Mutating a helical minibinder against a WYL domain-containing protein

The target is a WYL domain-containing protein from Pseudomonadota, and the sequence used may represent a single domain of it. The site spans several strands and adjoining loops, combining hydrophobic side chains, basic residues and accessible backbone.

Target sequence: MTAQLPCGAQDLLEAAIVQKRRLNLVCLNQADQQINYQHILPLDVFSREGVEWLSFMYADDHGGIRRVDINTAKILSFQAVDNRQPILQYQCS

Starting binder, 90 residues: SSARNALAELFLDLLAHIDDITDEILDKFLDGMKQFLKNMTEEEIRQYFRSYIDVAPEAGMSPKSVRRFRRRFRKVIKEILKEKEEEENQ

Computed backbone of the complex, before any changes:
Amino acid sequence: MTAQLPCGAQDLLEAAIVQKRRLNLVCLNQADQQINYQHILPLDVFSREGVEWLSFMYADDHGGIRRVDINTAKILSFQAVDNRQPILQYQCS
Amino acid sequence: SSARNALAELFLDLLAHIDDITDEILDKFLDGMKQFLKNMTEEEIRQYFRSYIDVAPEAGMSPKSVRRFRRRFRKVIKEILKEKEEEENQ
């Protein structure tokens, strides 16, 4: 069974990084609980030891800036916050 | 609060564009940040300065952009703090 990012989402994440577009991101944590990150700034998509990661920043509830790396296999959806063309969105199901 | 969230969002927008913007556009971003910061206490302003000054390198900005941002951001912070000191002395 292949643990890859389904539905071609890697190219969309790379496009968001190059186009510098903010995203609303939905993913699963290690306990398979849904986490919503709003208005993230995607920074990089990279592979390490066969695992693909997305690195991003977001503003927390206290006005701080946080940087997070997540396994892209845990991503459920994302969409650009802005309305620029081309439309950028992804839903894995 | 609303002001703190607006400041963080403005800062993320700045990070997204810092390698590609002109000095004029950078000054507009910094003026926007100044409008939020001037309504905060001196202690809060210093806290935001410390937390934001180190985020730019983590966002992958070029070394030139990091130096430009740090220099101009320090200048804005000094201006705000000086203005608050002058207001207290009146």

The binder's first and third helices cover the target's M57, A59 and I65, with acidic side chains pairing with its K20 and R22. The start of the first helix lies beside the target's D60–G64 turn. All structures and binding effects described here come from computation, not experiment.

The first round tests V55F, at a third-helix valine resting on the target's M57 and I65. It is predicted to be neutral and is not kept. Phenylalanine keeps both partners, and binder L12 gains contact with M57, so the extra bulk seems tolerated but unrewarded.

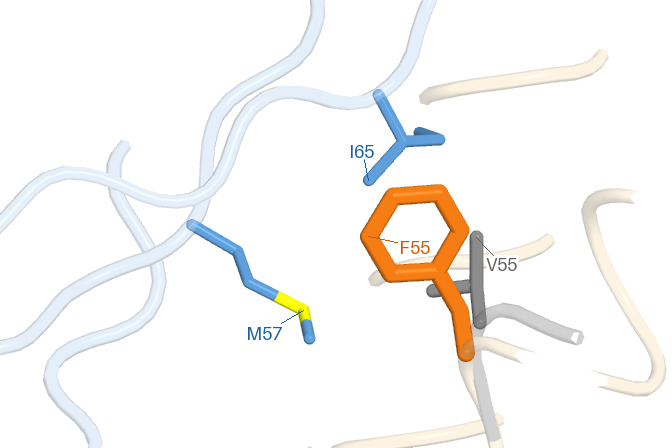
V55F beside target M57 and I65, with the old side chain gray, the new one orange and target residues blue. These views use one predicted model apiece and draw its polar contacts as dashes; a bond that most other predictions lack is treated as absent in the text.

Round 2 introduces F11L in the first helix, where phenylalanine lies against target I65. Predicted affinity decreases. Leucine still reaches I65, but probably covers it less well than a flat ring.

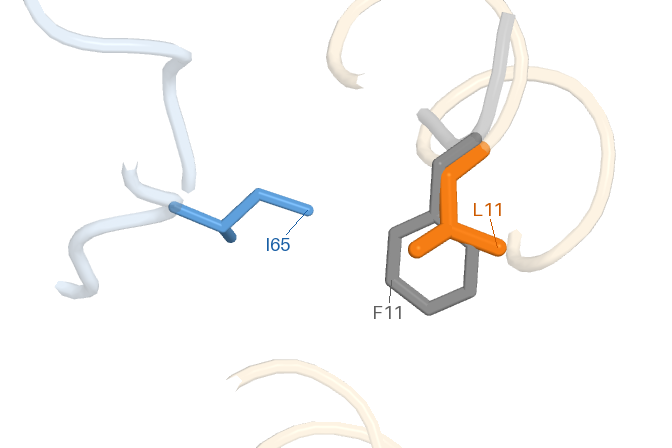
F11L with target I65.

Round 3 makes A8L at a first-helix alanine that sits against target G63. The variant ranks far worse. No reliable binding arrangement emerges, suggesting that leucine cannot fit where the helix approaches the target's backbone.

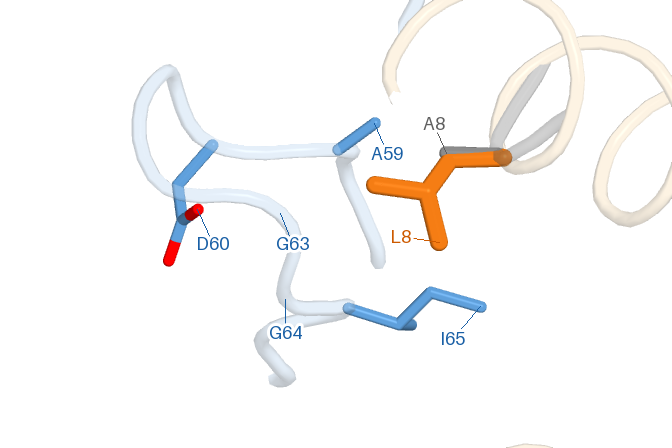
A8L with target A59, D60, G63, G64 and I65.

In round 4, L12F replaces a first-helix leucine contacting the target's R22, Y58, A59 and I65. Predicted affinity is essentially unchanged, and leucine stays. The ring exchanges Y58 and A59 for L41 and M57. Binder R4 and S51 gain contacts with the turn while A8 and F11 lose theirs with the target, so gains and losses may cancel.

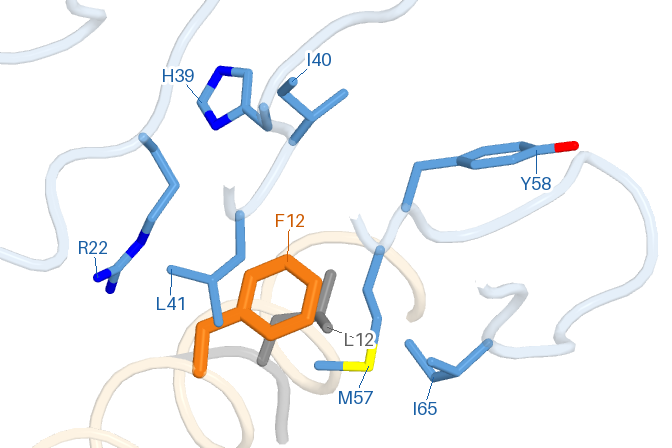
L12F among target R22, L41, M57, Y58 and I65.

Round 5 tries A8K at the alanine facing target G63. It is predicted to be strongly deleterious. The complex again lacks a dependable pose, and since lysine fares like leucine, size is a likelier cause than charge.

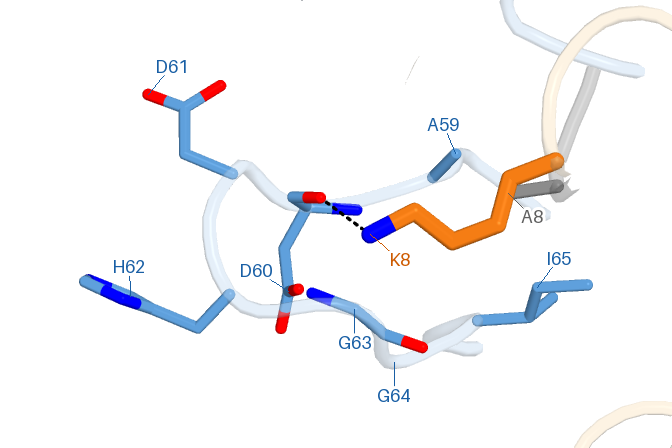
A8K beside the target segment from A59 to I65.

In round 6, R4T replaces an arginine early in the first helix that only grazes target H62 and G63. Predicted affinity increases, making this the best design so far. Threonine itself only brushes D61, H62 and G63, but binder Y48 gains a hydrogen bond to the H62 backbone and E9 meets target H39. A shorter side chain may let the binder settle against the turn.

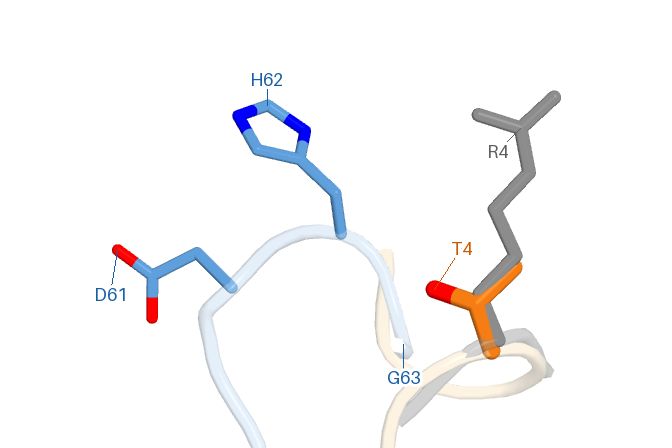
R4T near target D61, H62 and G63.

Round 7 combines A16T, at a first-helix alanine touching target L41, with L81I, at a fourth-helix leucine without lasting target contact. The pair ranks better, and both are carried forward. T16 lies against target R22, while I81 remains outside the interface. Binder T4 now hydrogen-bonds to the D61 backbone and rests on H62, and E9 shifts from target H39 to A59, although binder D20 loses its salt bridge to K20. Closer seating at the turn may explain the gain, but neither mutation can be credited alone.

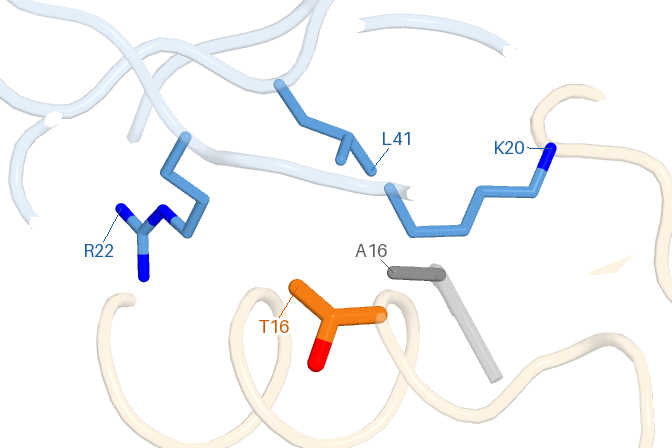
A16T with target K20, R22 and L41.

Round 8 places F11W at the phenylalanine covering target I65. Predicted affinity decreases sharply. Tryptophan retains I65, and binder E58 gains a salt bridge to R67, but T4 and N5 lose their hold on the turn. The larger ring may displace the helix; with leucine also worse, phenylalanine appears the closest fit.

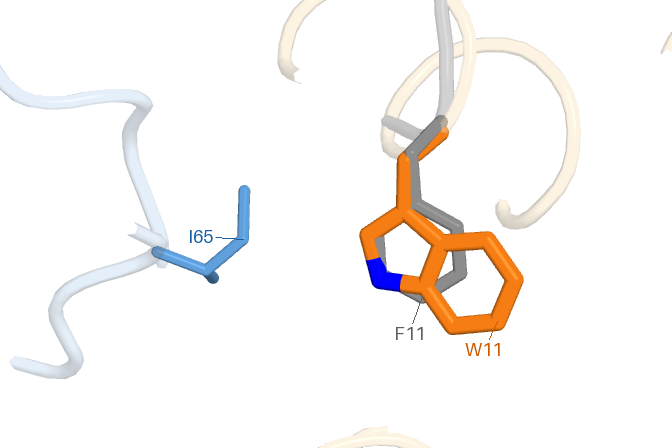
F11W with target I65.

Round 9 makes T4W at the threonine that bonds to the target's D61 backbone and contacts H62. This ranks far worse. Tryptophan only skims H62 and G63, and binder S1 loses its backbone hydrogen bond with D61. Like arginine, it is probably too large to nestle against the turn.

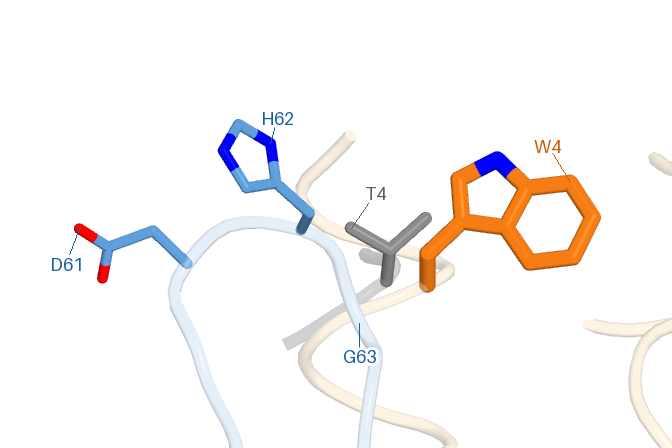
T4W near target D61, H62 and G63.

Round 10 applies A8L to the best design so far, whose alanine now touches both A59 and G63 of the target. Predicted affinity falls steeply. The model finds no convincing placement, so the intervening mutations apparently have made no room here.

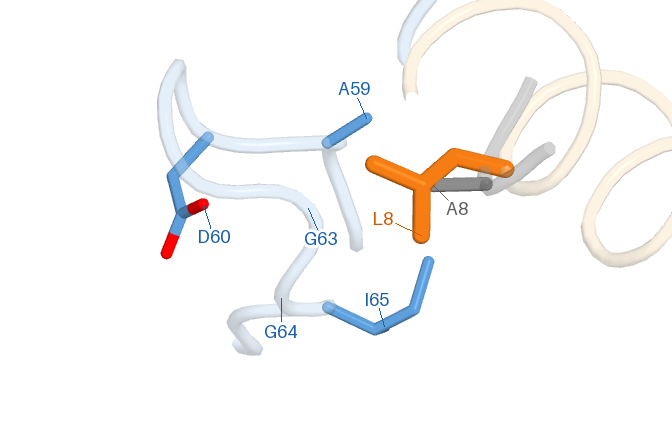
A8L with target A59, D60, G63, G64 and I65.

Round 11 pairs N5I with A59W. The binder's N5 hydrogen-bonds to the target's D60 backbone, and its A59, in the third helix, touches target M57. Together they are predicted to be highly deleterious. I5 leans on D61 and W59 keeps M57, while S1 and T4 lose their bonds to D61 and T4 bonds to the H62 backbone instead. Isoleucine's side chain cannot hydrogen-bond and tryptophan may crowd the interface, but their effects cannot be separated.

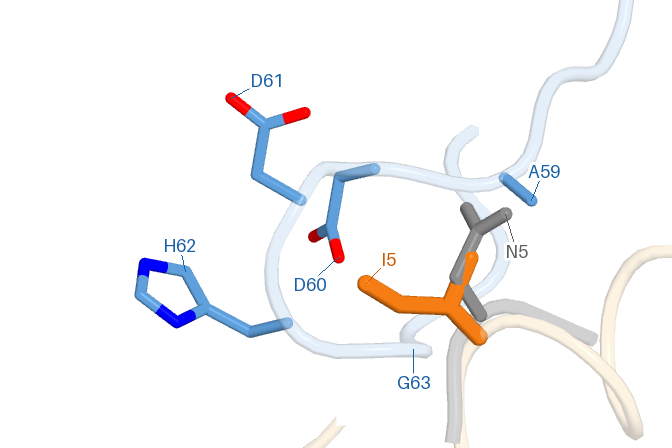
N5I beside the target segment from A59 to G63.

In round 12, E58H alters a third-helix glutamate in marginal contact with target L43, M57 and R67. The design ranks worse. Histidine barely reaches L43 and M57, and binder T4 loses its contacts with D61 and H62. Removing a negative charge near R67 may matter, though the local contacts do not clearly explain the result.

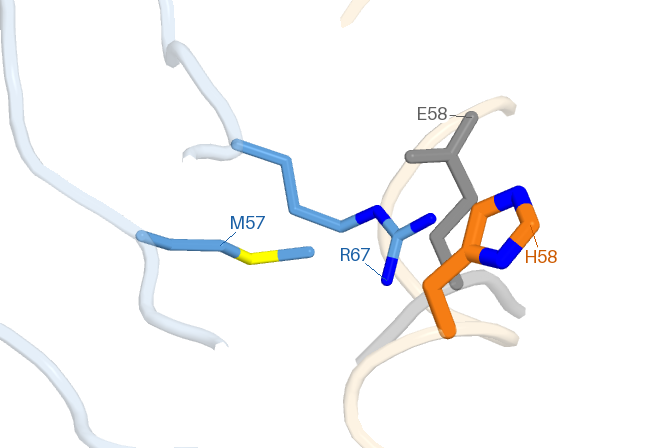
E58H with target M57 and R67.

Round 13 tests Y48L at a third-helix tyrosine that hydrogen-bonds to the target's H62 backbone and lies on G63. Predicted affinity decreases. Leucine makes no stable contact, and binder S1 and T4 detach from the turn, although N5 gains a bond to the G63 backbone. Tyrosine's reach and hydroxyl probably help hold this region together.

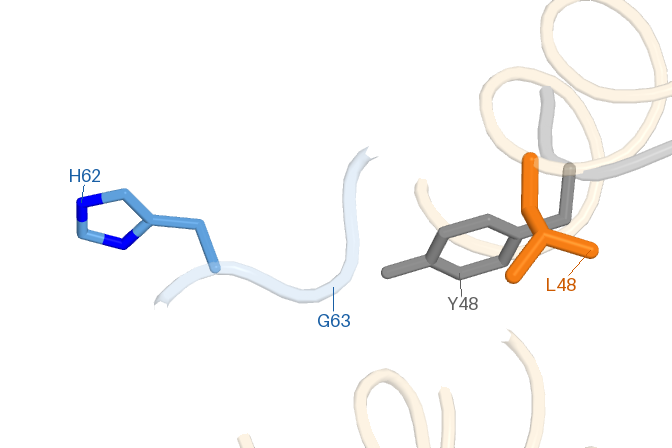
Y48L with target H62 and G63.

Round 14 combines A8V, at the alanine against target A59 and G63, with T16S, at the threonine on target R22. The combination ranks much worse. Valine keeps alanine's partners, but serine only grazes K20 and L41. Binder S1 and T4 lose the turn, while E58 gains a backbone hydrogen bond to R67. Crowding by valine would fit the other results at position 8, though serine may contribute.

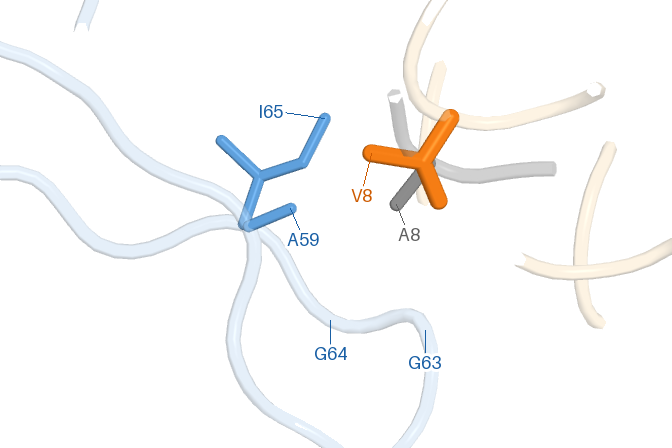
A8V with target A59, G63, G64 and I65.

In round 15, E9N replaces a first-helix glutamate that touches target A59 and holds R22 through a salt bridge and a backbone hydrogen bond. The mutation is predicted to be beneficial and joins the best design so far. Asparagine keeps the backbone bond and replaces the salt bridge with a side-chain hydrogen bond, while binder N5 gains a bond to the target's A59 backbone. With binder D13 still pairing with R22, a shorter, neutral partner may fit better here.

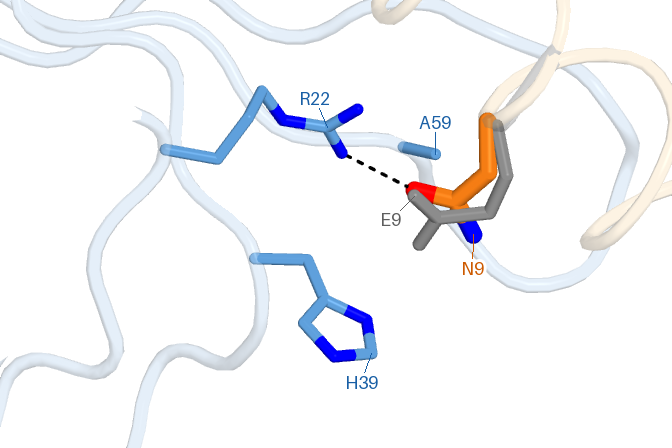
E9N with target R22, H39 and A59.

Round 16 introduces A8F at the alanine contacting target A59 and G63. Predicted affinity decreases greatly, and alanine stays. No trustworthy pose is obtained, consistent with a space too shallow for a ring.

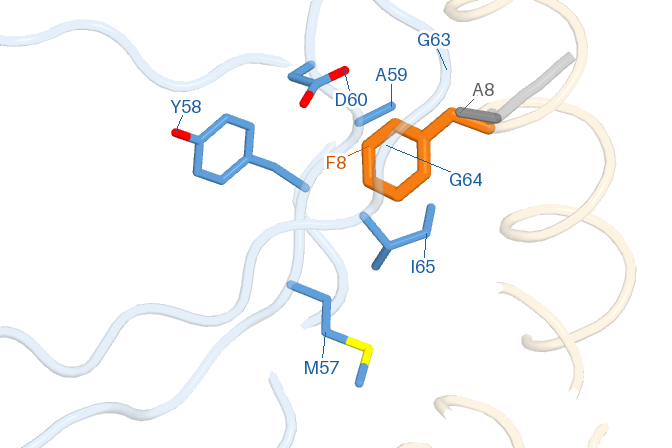
A8F laid onto the earlier design's pose, with target M57, A59, G63 and I65.

The best design overall is that of round 15, carrying R4T, E9N, A16T and L81I. It ranks far better than the start, and its interface is predicted with confidence.

Final binder sequence: SSATNALANLFLDLLTHIDDITDEILDKFLDGMKQFLKNMTEEEIRQYFRSYIDVAPEAGMSPKSVRRFRRRFRKVIKEIIKEKEEEENQ

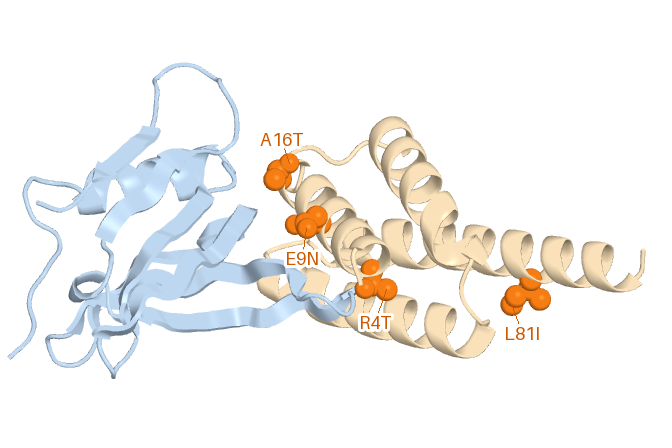
The final complex, with the target pale blue, the binder pale orange and side chains that differ from the start as orange spheres.

The predictions favor a binder that fits closely against the target's D60–G64 turn and hydrogen-bonds to its backbone, through S1, a compact threonine at 4, asparagine at 5 and tyrosines at 48 and 52. Binder position 8 does best as alanine. The hydrophobic surface around target M57 and I65 suits phenylalanine at 11, with leucine at 12 and valine at 55, where rings bring no predicted gain. Target R22 is best served by asparagine at 9 alongside aspartate at 13, with T16 resting nearby. The changes to avoid are enlarging position 8, placing bulk at 4, making 11 smaller or larger, and giving up Y48 or E58. Many of the poorer variants loosen the binder's hold on the turn, suggesting that this fit matters more than added hydrophobic bulk.